# Designing a nanobody against a Deefgea YceI family protein

Our target is a YceI family protein from Deefgea: MMFRSLIAASLLLIGSHAIAAQSLNTAKSQLNFTFKQMNTPVDGNFKNFTAKINFNPAKPETAKAEIIVDLASIDVGGPDGNGEAKKKAWFDIASNPKATFTATSVKALGGGQFETKGKLMIKGVSHDVAGKMTAKTVGNDLLLEGSIPVLRLQYKIGDGVWADTGTVADEVIVKYKLLLTGKAD

Our starting nanobody, numbered sequentially along its chain, is: QVQLQESGGGLVQAGGSLRLSCAASGRILSKYFVGWYRQAPGKEREFVATILPGGSTEYADSVKGRFTISRDNAKNTVYLQMNSLKPEDTAVYYCAAWKNPNVFLIKSTSPSSAYWGQGTQVTVSS

Predicted starting complex, target first:
């Protein structure tokens, strides 16, 4: 009698836990960037972003990822600079508050390394981007670390007098650390 | 090391003009960001204008169309031509030069890592 009831409860619990999707641990994840001005690195980050990621390192071709960045969360080192970055010549957040990345492919390169490709949309303009990523198991979690070079002028970021690539480089390196909890499908 | 000397300040009537000069010694300014800042009594120092190494210029909204920043490489000097002066332009004007500033912070009220001049007083009477 009690034995049959315990089996039924155990099966329901197993069913609930077996379908848990991966989720982003925001507190332990980072979205950083760097670019060069007159051969000197300038660093920044975005404090608020969300991600829907399903990534199994053993089946990288099945990867799905969508990352949404709140551009108002930019930090380049202070309130005056953060305010400048939000203006029309830069991100123009009044008209374009979000950036989105959608993965299109992930390929294994061997040794825990992967090539990632996707579409990046900023200021209403979409372009293909590609970069390299590593995946490392940390306890029961999966740590993704990587970089994506982005050409800022393709998105009209820093136009007008700032379009001079001799002063501010066109290339911006996005550097990320994404800690995923749960299991991929 | 860069040493900067401002000159050309003085007393002027509203609607008048002044030309400030920022002369450098020790280093060539053509490879620097060079900016003008001003500080009125009891106020924070504020951005006025900057000229980039490539010659592009940026201005504070309050001075656009009235002030012009320029560079004379032969004299190693940067100028601020100030036209249509107003009493609210009264301040000590400072020249600053950076090798490699954070571009987002050039317009800040407290830029760091710059060489600064001693300042020149501009007084606009009504």
């Amino acid at each position: 009698m009690m034995f049959r009831s315990l089996i039924a409860a155990s099966l329901l619990l197993i069913g609930s836990h077996a379908i848990a999707a991966q989720s982003l641990n925001t507190a332990k994840s980072q979205l950083n960037f760097t670019f060069k001005q007159m051969n000197t690195p300038v660093d920044g980050n975005f404090k608020n972003f969300t991600a829907k990621i399903n990534f199994n390192p053993a089946k990288p071709e099945t990867a799905k990822a969508e990352i949404i960045v709140d551009l108002a969360s930019i930090d380049v080192g202070g309130p005056d600079g953060n305010g400048e970055a939000k203006k029309k010549a830069w991100f123009d957040i009044a008209s374009n508050p979000k950036a989105t990345f959608t993965a299109t492919s992930v390929k294994a390169l061997g040794g825990g390394q992967f090539e990632t490709k996707g579409k990046l949309m900023i200021k209403g303009v979409s372009h293909d981007v590609a970069g390299k990523m590593t995946a490392k198991t940390v306890g029961n979690d999966l740590l993704l670390e990587g970089s994506i070079p982005v050409l800022r002028l393709q998105y009209k970021i820093g136009d007008g007098v700032w379009a001079d690539t001799g002063t501010v480089a066109d290339e911006v390196i996005v550097k990320y650390k994404l800690l995923l909890t749960g299991k991929a499908d | 090391q860069v040493q900067l000397q401002e000159s050309g300040g003085g007393l002027v009537q509203a609607g008048g003009s002044l030309r400030l000069s920022c002369a450098a010694s020790g280093r060539i300014l053509s490879k620097y960001f060079v900016g003008w800042y001003r500080q009125a009594p009891g106020k924070e120092r504020e951005f006025v204008a900057t000229i980039l190494p490539g010659g592009s210029t940026e201005y504070a909204d309050s001075v656009k169309g009235r002030f012009t920043i320029s560079r004379d490489n032969a004299k190693n000097t940067v100028y601020l031509q100030m036209n249509s002066l107003k009493p609210e332009d009264t301040a000590v004007y400072y020249c600053a030069a950076w090798k490699n500033p954070n571009v987002f912070l050039i317009k800040s009220t407290s830029p760091s890592s710059a060489y600064w001049g001693q300042g020149t007083q501009v007084t606009v009477s009504s």

Every structure and effect we discuss is a model's prediction, untested by experiment.

## The middle of CDR3

We begin with two binder mutations, V103Y and S108Y. With these in place, predicted binding is weaker than for the starting design, which remains our running best. The binder's V103 nestles among the target's F35, Q37, W90, W162 and V168, while S108 rests on target D80. The model cannot place the variant with confidence. Tyrosine may be too large for the valine's mostly nonpolar surroundings, though either mutation could be responsible.

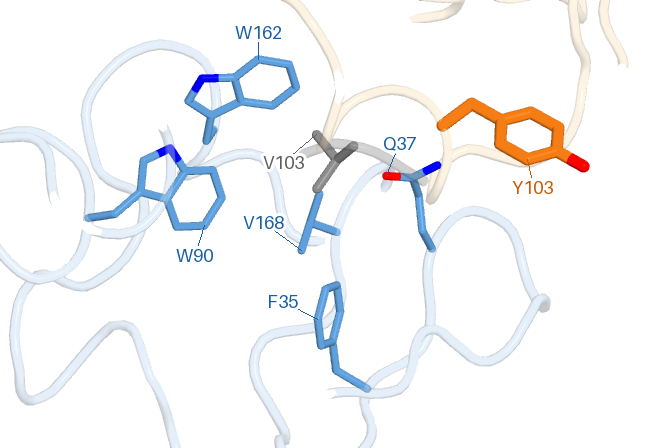
V103Y is overlaid on the earlier pose, with the old side chain gray, the new one orange, and target F35, Q37, W90, W162 and V168 blue. Here and below, any dashes link polar atoms that lie close in one sampled model; the text follows the consensus of the predictions, so the two can differ.

Next come N102Y and V103I. Per the model, binding moves downward relative to the running best. The binder's N102 hydrogen-bonds to the backbone of target V76, and the variant has no reliable pose. Perhaps tyrosine cannot reproduce that short-range bond, or two enlarged neighbours crowd the loop.

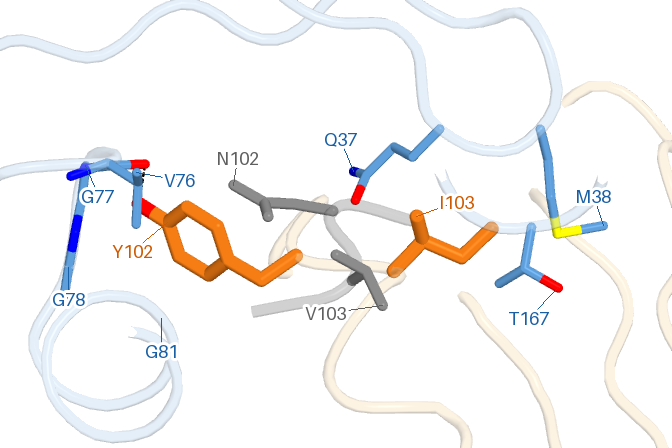
N102Y and V103I appear with target residues including Q37, M38, V76 and G81.

## CDR2 and the other loops

Step three pairs G54S with S56G, and is predicted to enhance affinity greatly compared with the running best. The binder's G54 has no lasting contact, whereas serine supplies a hydroxyl and hydrogen-bonds to target D164. Removing the side chain at 56 leaves only a glancing touch on target V161, which the binder's L52 now packs against. The new bond and the repacking may both help, and we carry both mutations forward.

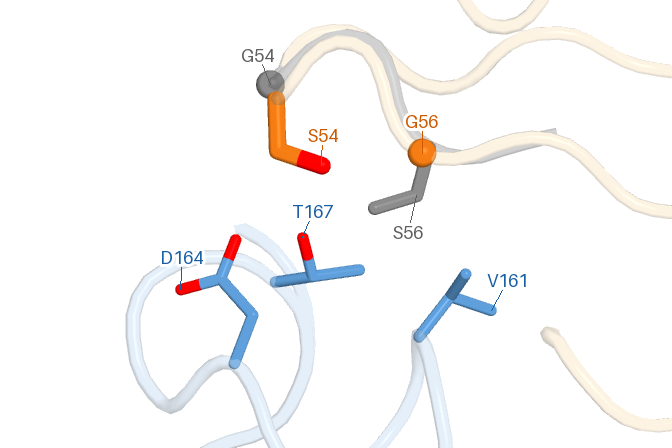
G54S and S56G are shown with target V161, D164 and T167.

Now take L29F and P53A. Grafting them onto the running best is expected to loosen its grip, so we leave them behind. Binder position 29 makes no persistent contact either way. P53, however, lies against target M38, which the smaller alanine only grazes. Hydrogen bonds appear elsewhere, but the binder's N100 loses its bond to target T40, and V103 its packing on target Q37. Proline plausibly contributes both nonpolar surface and loop shape.

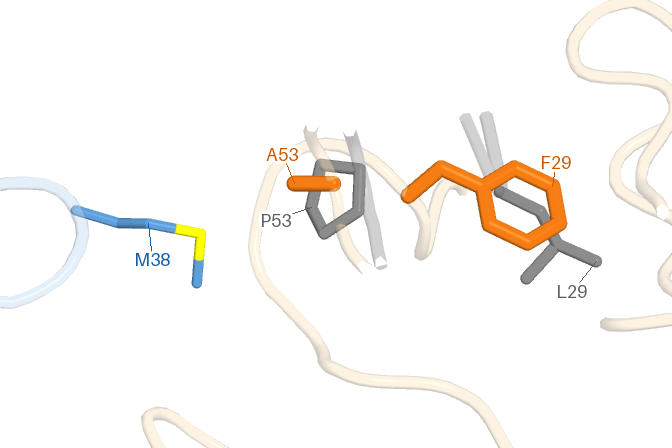
P53A and L29F are shown with target M38.

Step five returns to CDR3 with V103I and F104I. Predicted affinity for this variant goes down sharply. In the running best, the binder's F104 sets its ring among target F35, V76, G81, E84, A85 and W90. The variant finds no dependable pose. Both replacements are still hydrophobic, which suggests that shape matters here as well as greasiness.

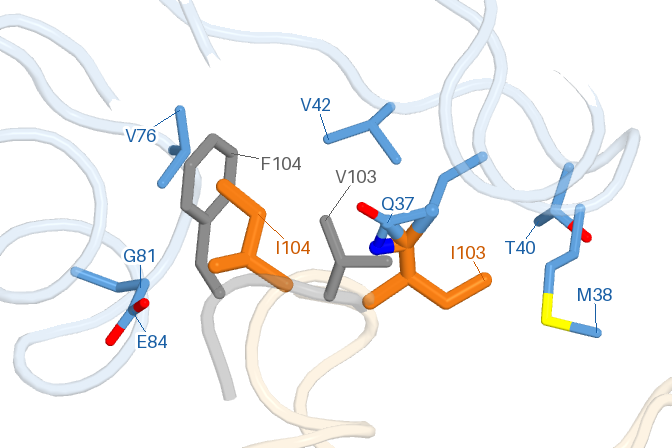
V103I and F104I appear with target residues including Q37, V42, V76 and E84.

## Around the target's W162

Step six brings W98N and I106V. With these in place, modelled binding is stronger than for the running best, and we keep both. Binder position 98 has no steady contact before or after, and valine at 106 rests on target W162 just as isoleucine does. Meanwhile, the binder's F33 trades target T167 for W162. The loops may settle better around that tryptophan, but the mutated residues' own contacts do not explain the gain.

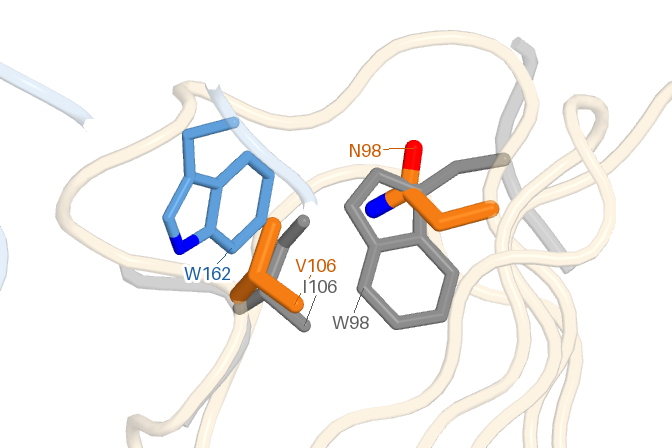
I106V and W98N are shown with target W162.

Then we have E58D and P111L. Per the model, binding moves upward, and this variant becomes the running best. The binder's E58 lies against target V161. Aspartate, one carbon shorter, keeps that contact and adds a hydrogen bond to target W162, perhaps because its carboxylate sits at a better distance. The binder's K107 also gains a salt bridge to target E84. Position 111 makes no lasting contact in either form, although we cannot exclude an indirect contribution.

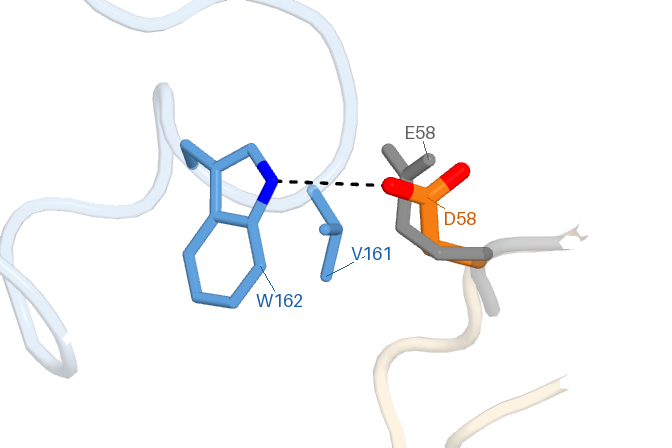
E58D is shown with target V161 and W162.

## The surface around the target's F35, M38 and W90

Step eight combines V103I with F104Y, and is predicted to reduce affinity greatly compared with the running best. The model cannot settle on a bound arrangement. Tyrosine preserves the ring that meets target F35 and W90, but adds a hydroxyl that needs room and a polar partner. Remember, though, that V103I comes along again and could itself be costly.

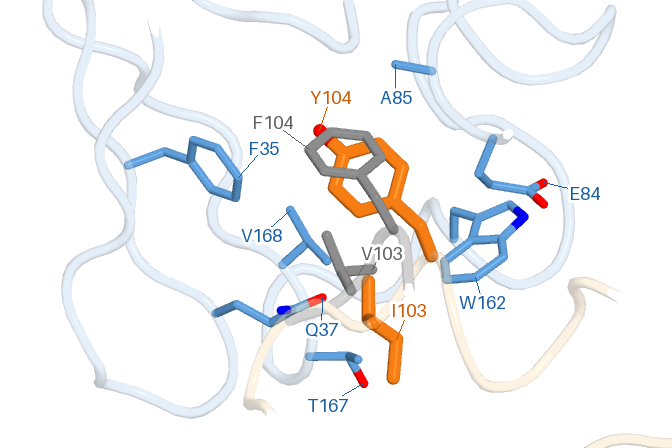
V103I and F104Y appear with target residues including F35, E84, A85 and W162.

What about L52I and F104K? Grafting them onto the running best loosens its predicted grip considerably. By now the binder's L52 leans on target W162, and isoleucine branches at a different point. Lysine brings a charge to the largely nonpolar site of binder F104. Burying that charge would probably be expensive even with target E84 nearby, but we have no trustworthy pose to check.

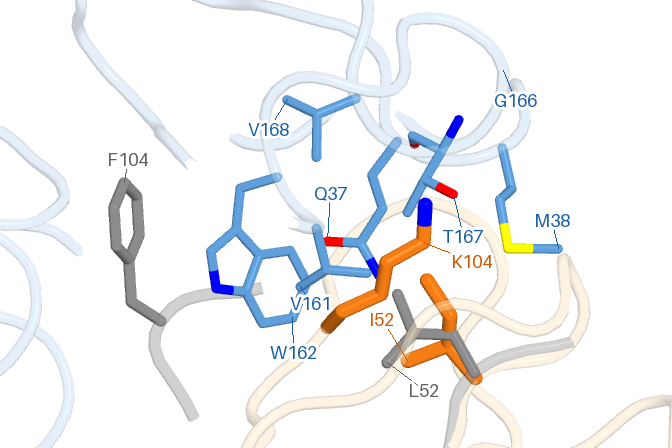
L52I and F104K are overlaid on the earlier pose, with target residues including Q37, M38, V161 and W162.

Step ten introduces P53W and N102H. Predicted affinity goes down steeply. Beforehand, the binder's P53 sits against target M38, while N102 now only brushes target Q37, V42 and V76. Afterwards, the binder's placement is uncertain. Alanine and tryptophan at 53 both appear in weaker variants, consistent with a preference for proline's compact, rigid ring.

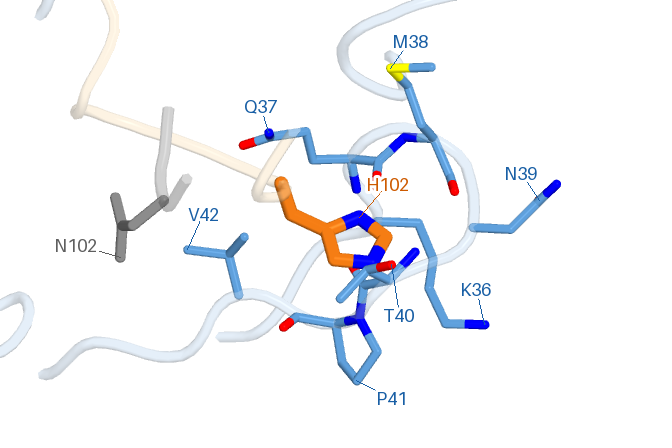
N102H is overlaid on the earlier pose beside target residues K36 through V42.

Now consider L52V and V103L. With these in place, computed binding is much weaker than for the running best, and no convincing pose emerges. Both original binder residues touch target W162, and V103 also makes a backbone hydrogen bond to target Q37. Shortening one side chain while lengthening the other may spoil their fit around the tryptophan.

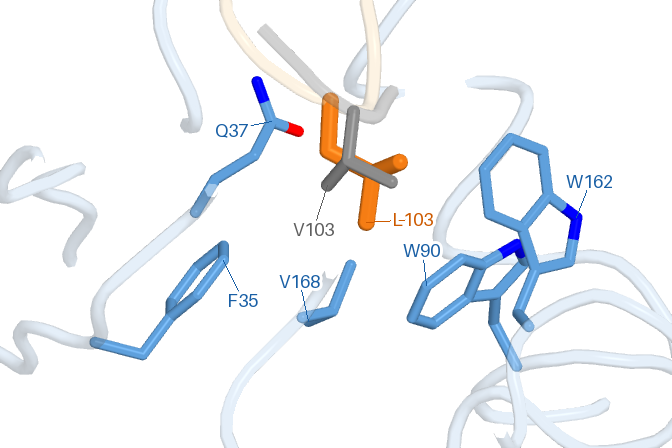
V103L is shown with target F35, Q37, W90, W162 and V168.

## The target's D80 helix and the W162 flank

Step twelve is V106M with T109V. Per the model, binding moves downward relative to the running best. Methionine keeps the valine's contact with target W162, and binder position 109 has no steady partner either way. The binder even gains packing, from F33 onto target T167 and from K107 onto target E84. These contacts leave the decline unexplained.

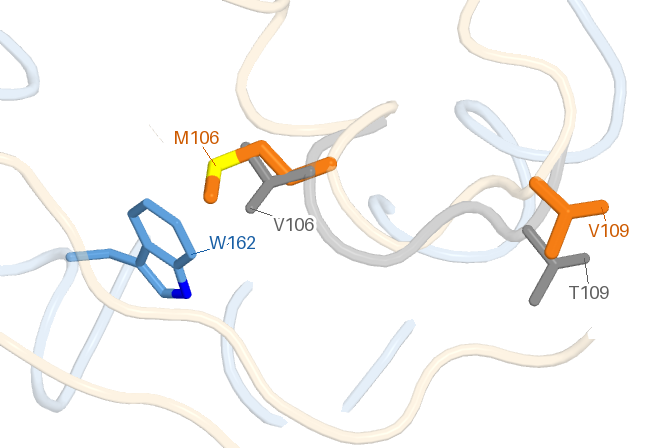
V106M and T109V are shown with target W162.

The next pair, F104L and L105T, is predicted to reduce affinity greatly compared with the running best. Here we do have a pose to read. Leucine still reaches target V76, G81, A85 and W90, but no longer F35 or E84, and the binder's V103 also loses target F35. Threonine at 105 maintains the contact with target D80. The likeliest inference is that leucine underfills the ring's space, although L105T may share the cost.

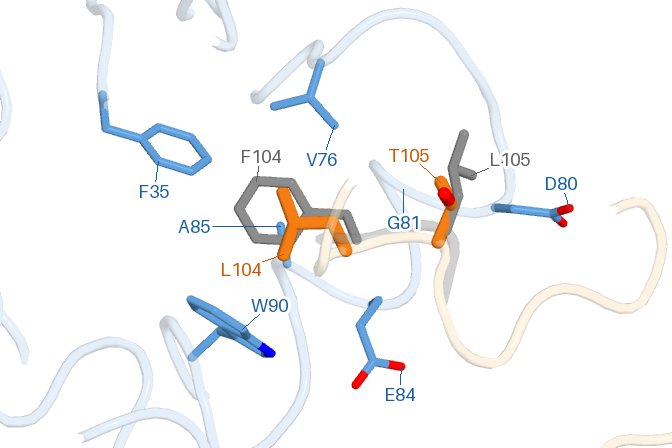
F104L and L105T appear with target residues including F35, D80, E84 and W90.

We turn to F33M and D58Y. Grafting these onto the running best is expected to loosen its grip substantially. The binder's F33 spans target M38 and W162, while D58 touches target V161 and hydrogen-bonds to W162. The variant cannot be positioned reliably. Swapping a flat ring for a flexible chain, and a short carboxylate for a bulky phenol, may undermine both sets of contacts.

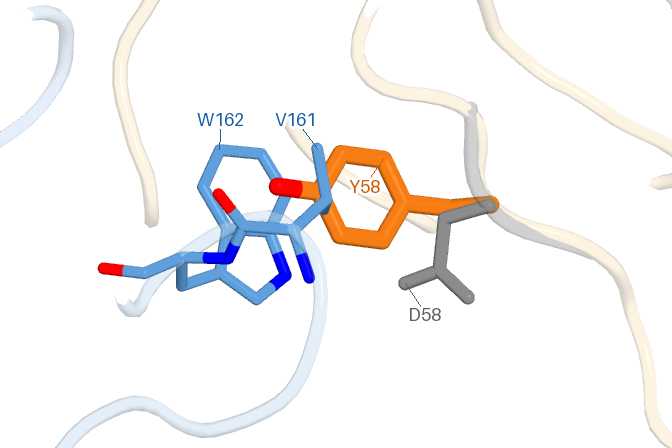
D58Y is overlaid on the earlier pose with target V161 and W162.

Step fifteen joins F104V to S108Y. Predicted affinity goes down a long way. In the running best, the binder's S108 both touches and hydrogen-bonds to target D80. The variant's contacts are uncertain, but valine is probably too short to replace the ring against target F35 and W90, and tyrosine may overshoot the serine's partner.

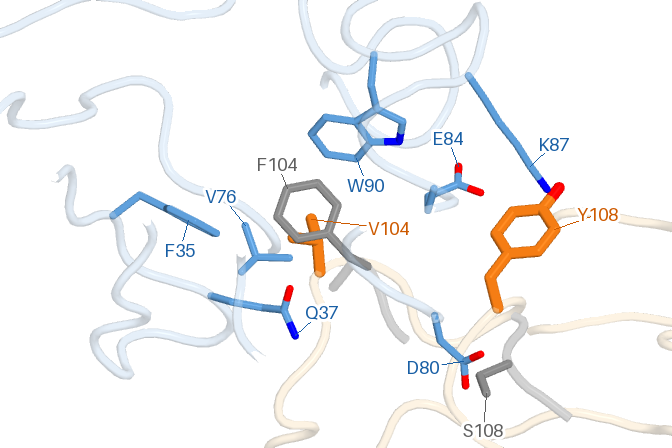
F104V and S108Y appear with target residues including F35, D80, E84 and W90.

Next are F104R and K107V. With these in place, predicted binding is far weaker than for the running best, and the model offers no firm pose. Arginine puts a charge where the binder's F104 has mostly nonpolar neighbours, and valine cannot make the salt bridge that K107 forms with target E84. Either could account for the loss.

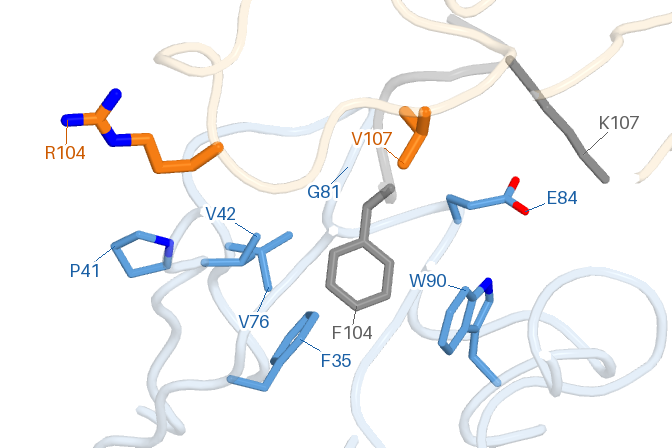
F104R and K107V are overlaid on the earlier pose, with target residues including F35, V76, E84 and W90.

Step seventeen brings L52F and S108N. Per the model, binding moves sharply downward relative to the running best. Yet phenylalanine extends the contact from target W162 to V161 and T167, and asparagine retains the hydrogen bond to target D80. Other contacts appear too, including a return of the bond from binder S54 to target D164, which the running best lacks. However, the salt bridge from binder K107 to target E84 disappears. That loss, or strain from the larger side chains, may outweigh the added contact.

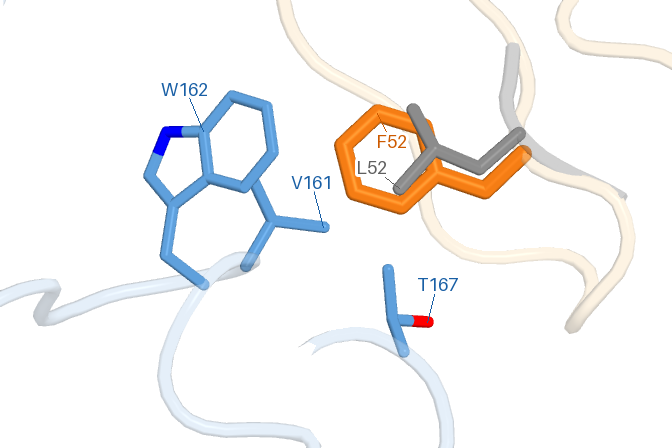
L52F is shown with target V161, W162 and T167.

The pair V103M and F104H is predicted to reduce affinity greatly compared with the running best. The original binder residues both press against target F35 and W90, and the variant has no well-defined placement. Methionine is longer than valine, and histidine is smaller and more polar than phenylalanine, so both may suit this surface poorly.

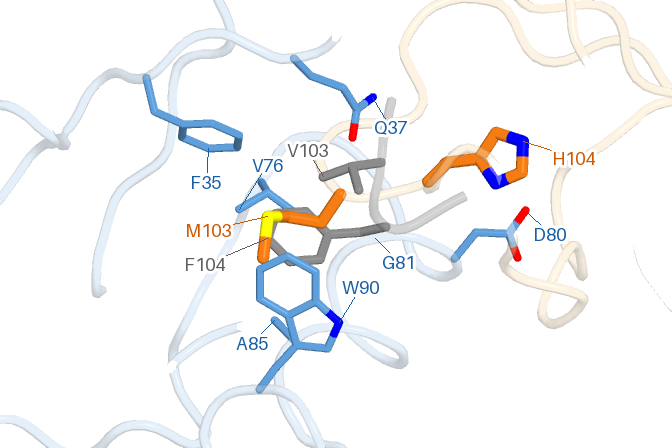
V103M and F104H appear with target residues including F35, Q37, V76 and W90.

## The whole interface

Our overall best comes from step seven and carries G54S, S56G, E58D, W98N, I106V and P111L: QVQLQESGGGLVQAGGSLRLSCAASGRILSKYFVGWYRQAPGKEREFVATILPSGGTDYADSVKGRFTISRDNAKNTVYLQMNSLKPEDTAVYYCAANKNPNVFLVKSTSLSSAYWGQGTQVTVSS

It is predicted to bind far better than the start, with moderate confidence in the modelled interface.

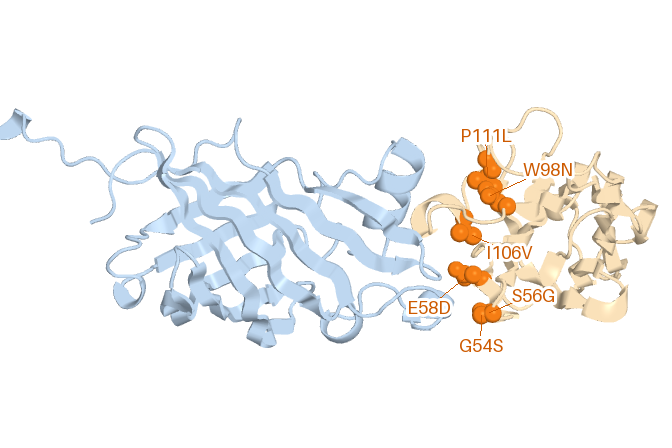
The final complex shows the target in pale blue and the binder in pale orange, with side chains that differ from the start as orange spheres.

So what does this target want? Because the mutations come in pairs, preferences at single positions remain inferences. At the centre, the predictions favor a compact valine at binder position 103 and a nonpolar phenylalanine ring at 104, both against target F35 and W90. Backbone hydrogen bonds link the binder's P101 and V103 to target Q37.

Around target W162, they favor the binder's aromatic F33, its modestly sized aliphatic L52 and V106, and a short hydrogen-bond acceptor, D58. The binder's F33 and P53 cover target M38. Serine at 54 with glycine at 56 is also favored, although the serine's hydrogen bond does not persist in the final model.

Along the target's acidic helix, they favor a positive charge at binder position 107 facing target E84, and a small hydrogen-bond donor at 108 meeting target D80, with the binder's L105 packed alongside.

The predictions argue against enlarging binder position 103, replacing F104 with anything smaller, more polar or charged, giving up P53, or adding bulk at 52, 58 or 108. They favor preserving the central fit and making small adjustments around it.